Recognition of a helical face of erythropoietin by a nanobody

The nanobody covered a largely helical face of erythropoietin, the hormone that drives red blood cell production. On this surface, a tryptophan and several leucines and alanines formed a hydrophobic strip bordered by charged side chains.

Target sequence: MGCAEGCSFRENITVPDTKVNFHAWKRMEVEQQALDVWQGLALLSEGILRGQALLANSSQMSETLQLHVDKAISGLRSLTSLLRALESQKEATSLPDAAASAVPLRTFTVDTLCKFFRIYSNFLRGKLKLYTREACRTGDR

Starting binder: QLQLVESGGGLVQAGGSMRLSCAASRNILIYIMGWHRQAPGKQRELVAKIGFLDTDYADSVKGRFTISRDNTKNTVYLQMNSLKVEDTAVYYCAAENLFSEQTYWGQGTQVTVSS

Computed backbone of the complex, before any changes:
């Protein structure tokens, strides 16, 4: 019963590219994998807050959709904390400062809240899942 | 290499307000940004920090200072209200590198609060 027409925004919201080419991903340097995930997380965090603001007091924003927005915000907050904790566990492996000169992230825009949630879900199931599974396997050969 | 340049400091009367700006030489999207300060003879201390969704403040400034960021302008702000003489310090912008605990620092801007 969400917004059948997608809860339209009056301006576009920038979202990360969530497509995952598994072979290209596995060949990336760990620093680039981390950078790609963190950029996606930051864009989704900024985007959900922007989307909420654009739809504030809108009749398009049902109580059920507001609950989904609240859950997404809480999830993004928890993921940020988790990933920061995982990064600090990387046993003093000093990564070079290559992230400061990061390659531009591929992005797109969405004009509805439903499209935003689809991108968010794809990010969780794709890049984020791949990245965190590798972090959890550090003890495996 | 990330360069940070602070501006907006100066002299202000107690009870007054001031806004500091920090311009970054490149995209700050993935950095945890913050403000620190160092009063004469004291250690540098955290004032405020802003991540993706959350902010954090030192107890001594909570309710009076507000940190914000504009990623499209690569700029971080510190709005300082109800200033006290104790807020007199050099204020430094900081950017935390998530991968190596490295912190980039600006050169600082002086804030002087007179009674």

All structures and binding outcomes here were computer predictions, not measurements. Residues are numbered sequentially along each chain, not by an antibody scheme. Each variant was built on and compared with the reference, the best design up to that point.

The binder mutation Phe99→Tyr altered a CDR3 ring that lay against target Trp38 and Leu95. Relative to the starting design, it strengthened the predicted interaction and was carried forward. The tyrosine met target Glu87, and its hydroxyl may have suited this polar border.

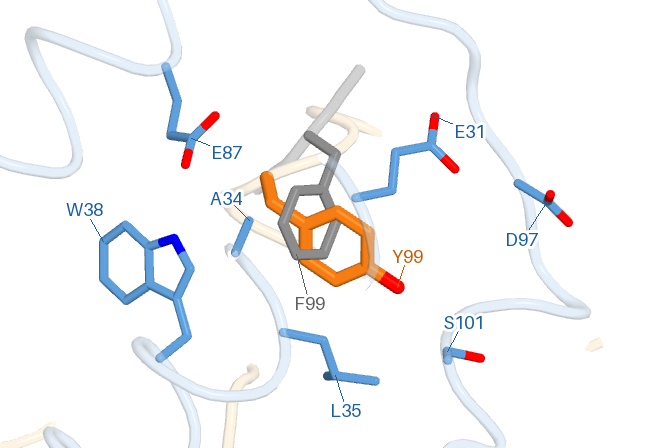
Phe99→Tyr, with the old side chain gray, the new one orange and target residues, including Trp38 and Glu87, blue. Dashes in these pictures mark polar contacts in a single prediction; the discussion ignores those that don't recur across predictions.

In CDR2, Asp54→Ser removed a carboxylate that formed a salt bridge with target Arg77. In the model, it left the nanobody worse at binding. The binder shifted and serine only grazed target Glu46, suggesting that the charge pair had helped position the loop.

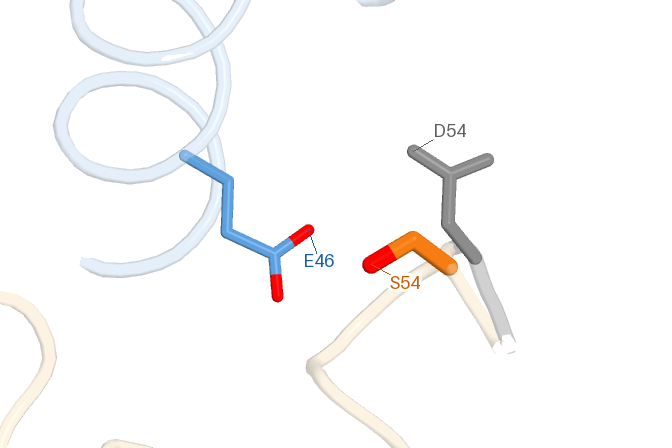
Asp54→Ser near target Glu46, with the old binder laid onto the new pose.

Leu29→Phe enlarged a CDR1 side chain that rested on target Gln39, Ala42 and Leu43. This variant was predicted to bind far worse. It could not be placed reliably on the target, so any crowding by the rigid ring remained conjecture.

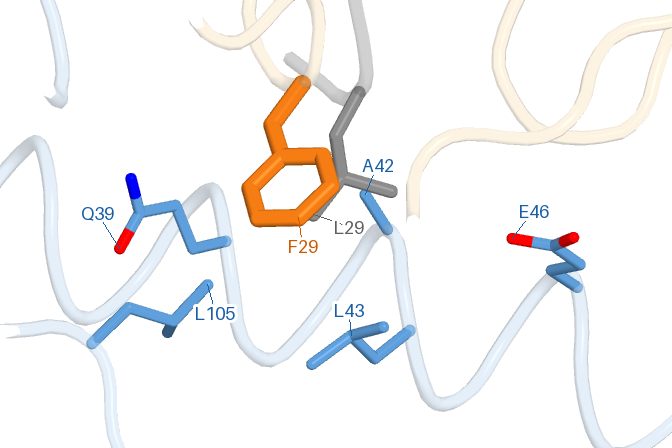
Leu29→Phe beside target Gln39, Ala42 and Leu43.

Phe52→Trp expanded the CDR2 ring that touched target Trp38, Leu41 and Ala42. The computed interaction was weaker than that of the reference. Tryptophan kept those partners and added target Ser45, so the site apparently did not reward extra bulk.

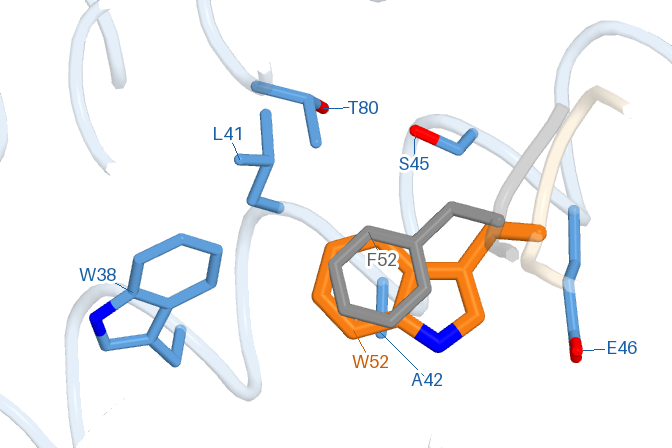
Phe52→Trp among target Trp38, Leu41, Ala42 and Ser45.

Phe52→Leu replaced the same ring with a smaller, aliphatic side chain. The modelled nanobody bound better and became the reference. Leucine retained target Leu41 and Ala42 while giving up Trp38, which suggested that fit mattered more here than breadth of contact.

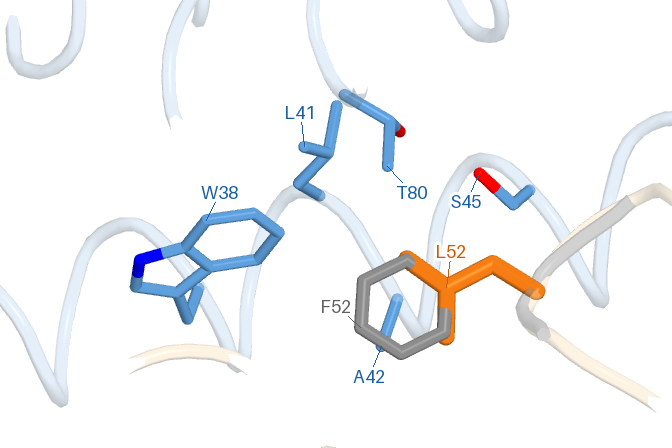
Phe52→Leu beside target Trp38, Leu41 and Ala42.

Asp54→Ile put a branched hydrocarbon in place of the binder's partner for target Arg77. Predicted binding was far worse. As with serine, the binder sat differently and the new residue merely brushed target Glu46. Neither replacement could balance the arginine's charge, a likely cause of both losses.

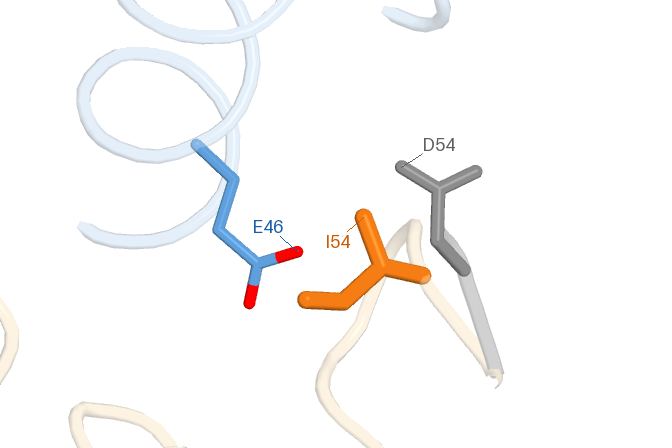
Asp54→Ile near target Glu46, with the old binder superimposed on the new pose.

Tyr99→Phe took the hydroxyl off a binder ring that by now contacted target Glu31, Ala34, Trp38 and Glu87. The modelled interaction became far weaker. In a changed pose, phenylalanine lay against target Ser45, Leu49, Ile73, Leu76 and Arg77, with a backbone hydrogen bond to the arginine. In this sequence background, the hydroxyl may have favored one orientation over another.

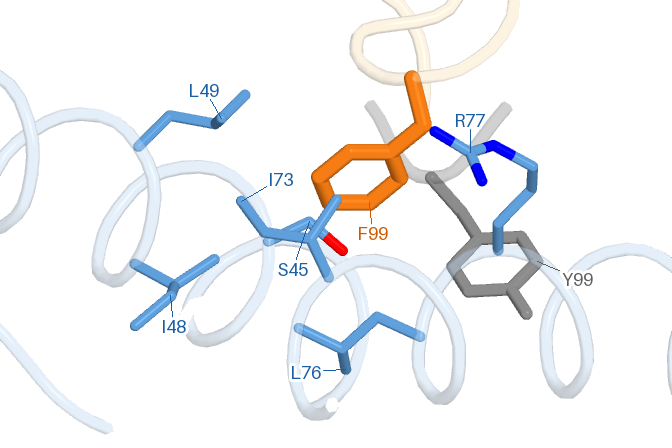
Tyr99→Phe near target Leu49, Ile73, Leu76 and Arg77, with the old binder overlaid on the new pose.

Ile32→Gln in CDR1 and Glu101→Gly in CDR3 came together. The isoleucine had scarcely reached target Arg84, whereas the glutamate had formed a salt bridge with it. In the model, the pair improved binding, and both were kept. Gln32 remained at the fringe of that arginine, and Gly101 made no lasting target contact. The contacts did not explain the gain, and neither mutation could be credited alone.

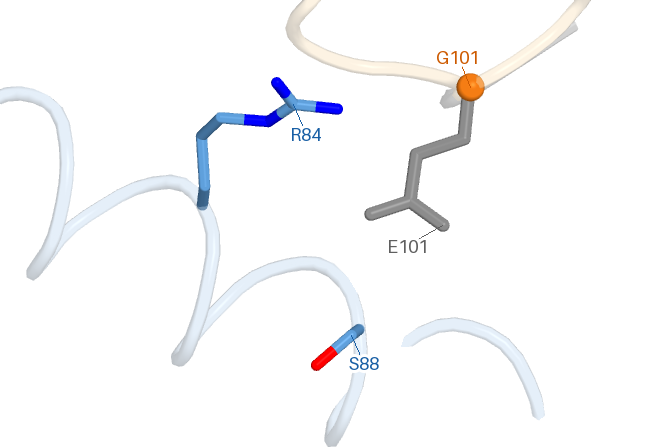
Glu101→Gly near target Arg84 and Ser88.

The next variant combined Leu53→Val with Tyr99→Phe. The CDR2 leucine had covered target Ser45, Leu49, Leu76 and Arg77, while the tyrosine's partners now included target Ala99. The variant was predicted to bind about as well, and the reference stood. Valine lost both target leucines, phenylalanine stayed by Trp38 but lost Ala99, and binder Asn97 gained a hydrogen bond to target Asp97. The hydroxyl seemed dispensable in this setting, although the two mutations could have offset each other.

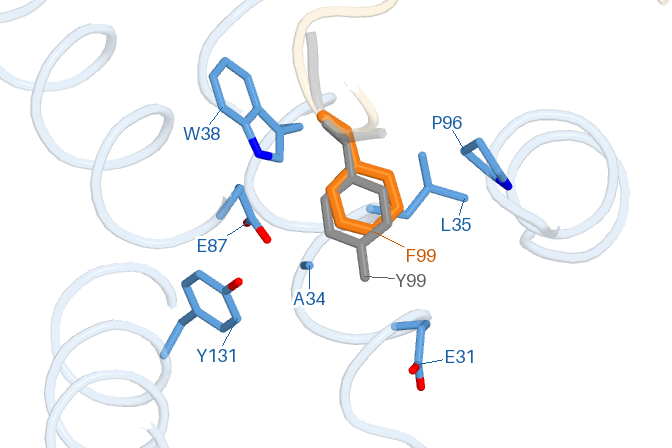
Tyr99→Phe among target Glu31, Ala34, Trp38 and Glu87.

Tyr99→Leu removed the binder's aromatic ring from the site around target Trp38 and Glu87. The computed interaction was about as strong as before, and tyrosine was retained. Leucine touched target Ala34, Leu35, Trp38 and Glu87, implying that nonpolar packing could suffice here.

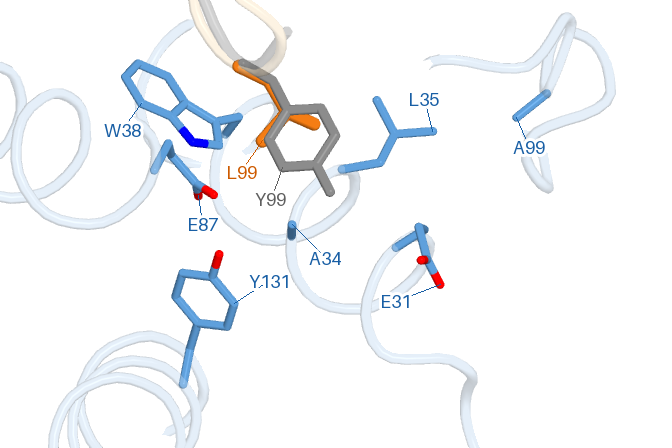
Tyr99→Leu beside target Ala34, Leu35, Trp38 and Glu87.

Glu96→Asn neutralized a CDR3 residue that had a salt bridge to target Arg84. Modelled binding appeared no better or worse, leaving the reference unchanged. Asparagine made a hydrogen bond to the same arginine, perhaps an adequate substitute, although binder Asp54 no longer packed against target Arg77.

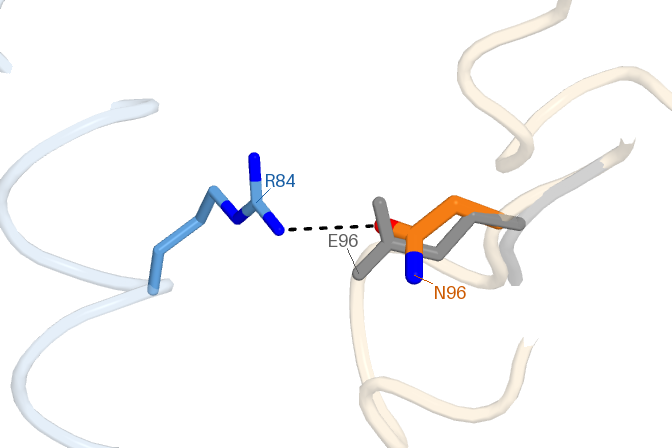
Glu96→Asn beside target Arg84.

Leu53→Met lengthened the binder side chain lying over target Ser45, Leu49, Leu76 and Arg77. Predicted binding hardly differed, so leucine stayed. Methionine kept these contacts and also reached target Ile73, consistent with a patch that accepted several modestly sized nonpolar groups.

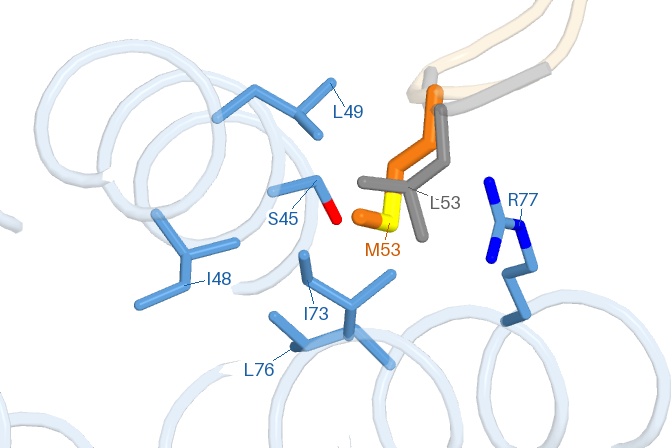
Leu53→Met among target Leu49, Ile73, Leu76 and Arg77.

Leu53→Trp and Tyr99→His together changed the binder residues on the target's Leu49 and Trp38 patches, respectively. The predicted interaction was far weaker than the reference's. Tryptophan formed hydrogen bonds to target Ser45 and Thr80, and histidine to target Glu31 and Glu87, but binder Leu52 and Asp54 lost their packing against target Leu41 and Arg77. The indole may have displaced its neighbors, or burying a polar histidine may have been costly; the variant could not separate these effects.

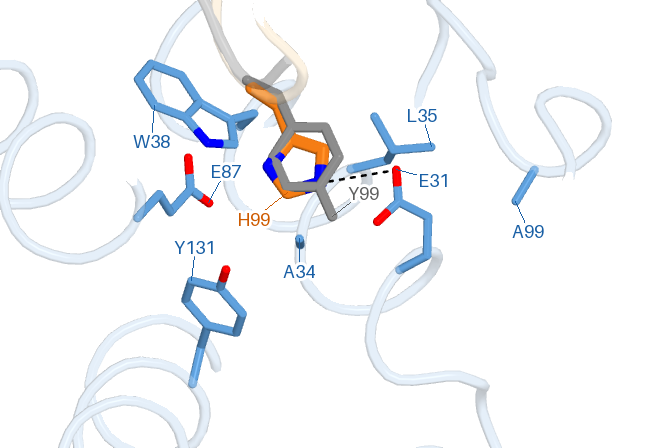
Tyr99→His among target Glu31, Trp38 and Glu87.

Leu52→Val shortened the binder side chain seated on target Leu41 and Ala42. In the model, the nanobody became far worse at binding. Valine touched target Ala42, Ser45 and Glu46 but missed Leu41, probably for lack of reach, and binder Asp54 lost its packing against target Arg77.

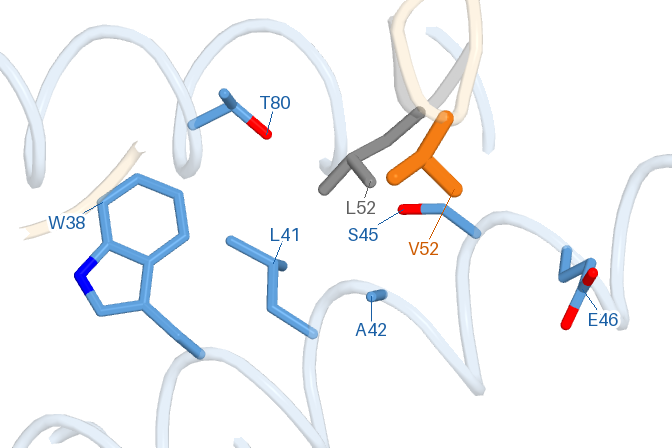
Leu52→Val near target Leu41, Ala42, Ser45 and Glu46.

Leu52→Ile kept the volume at that same site but moved the branch nearer the backbone. This variant was predicted to bind worse. Isoleucine contacted target Trp38 and Ala42, and binder framework residue Asn71 lost a hydrogen bond to target Glu46. Like valine, isoleucine missed target Leu41, suggesting that branching at the β-carbon fitted poorly.

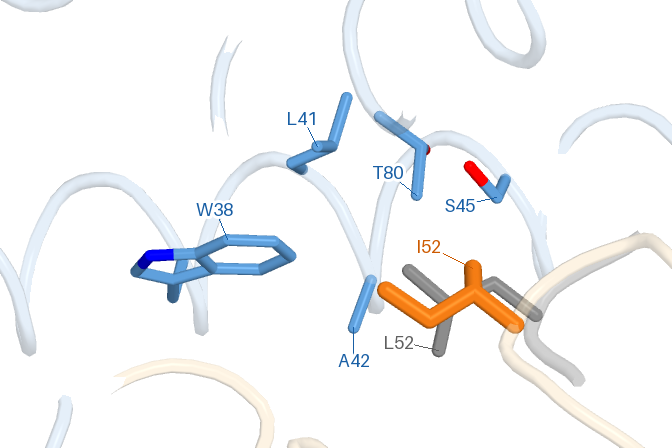
Leu52→Ile beside target Trp38, Leu41 and Ala42.

The best design overall carried Ile32→Gln, Phe52→Leu, Phe99→Tyr and Glu101→Gly. It was predicted to bind far better than the start, with a confidently modelled interface.

Final binder: QLQLVESGGGLVQAGGSMRLSCAASRNILIYQMGWHRQAPGKQRELVAKIGLLDTDYADSVKGRFTISRDNTKNTVYLQMNSLKVEDTAVYYCAAENLYSGQTYWGQGTQVTVSS

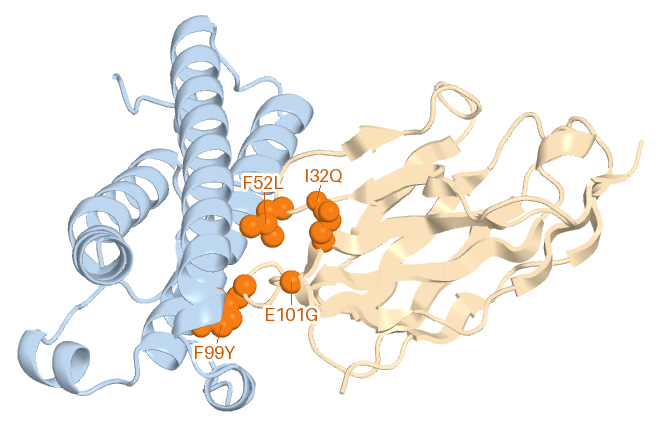
The final complex, with the target pale blue, the binder pale orange and side chains that differ from the start as orange spheres.

The predictions favored a binder that laid moderately sized nonpolar side chains along the target's hydrophobic strip: Leu29 and Ile30 around target Gln39, Leu52 on target Leu41 and Ala42, Leu53 on target Leu49 and Leu76, and Leu98 and Tyr99 against target Trp38. Binder position 52 preferred leucine to both aromatic and β-branched residues. Position 53 also accepted methionine, and position 99 accepted leucine in the final background, while phenylalanine there depended on context. At the polar border, the model favored aspartate at binder position 54 opposite target Arg77, whereas glutamate or asparagine at 96 served for target Arg84. The changes to avoid, by these predictions, were phenylalanine at 29, loss of the charge at 54, and tryptophan at 53 combined with histidine at 99.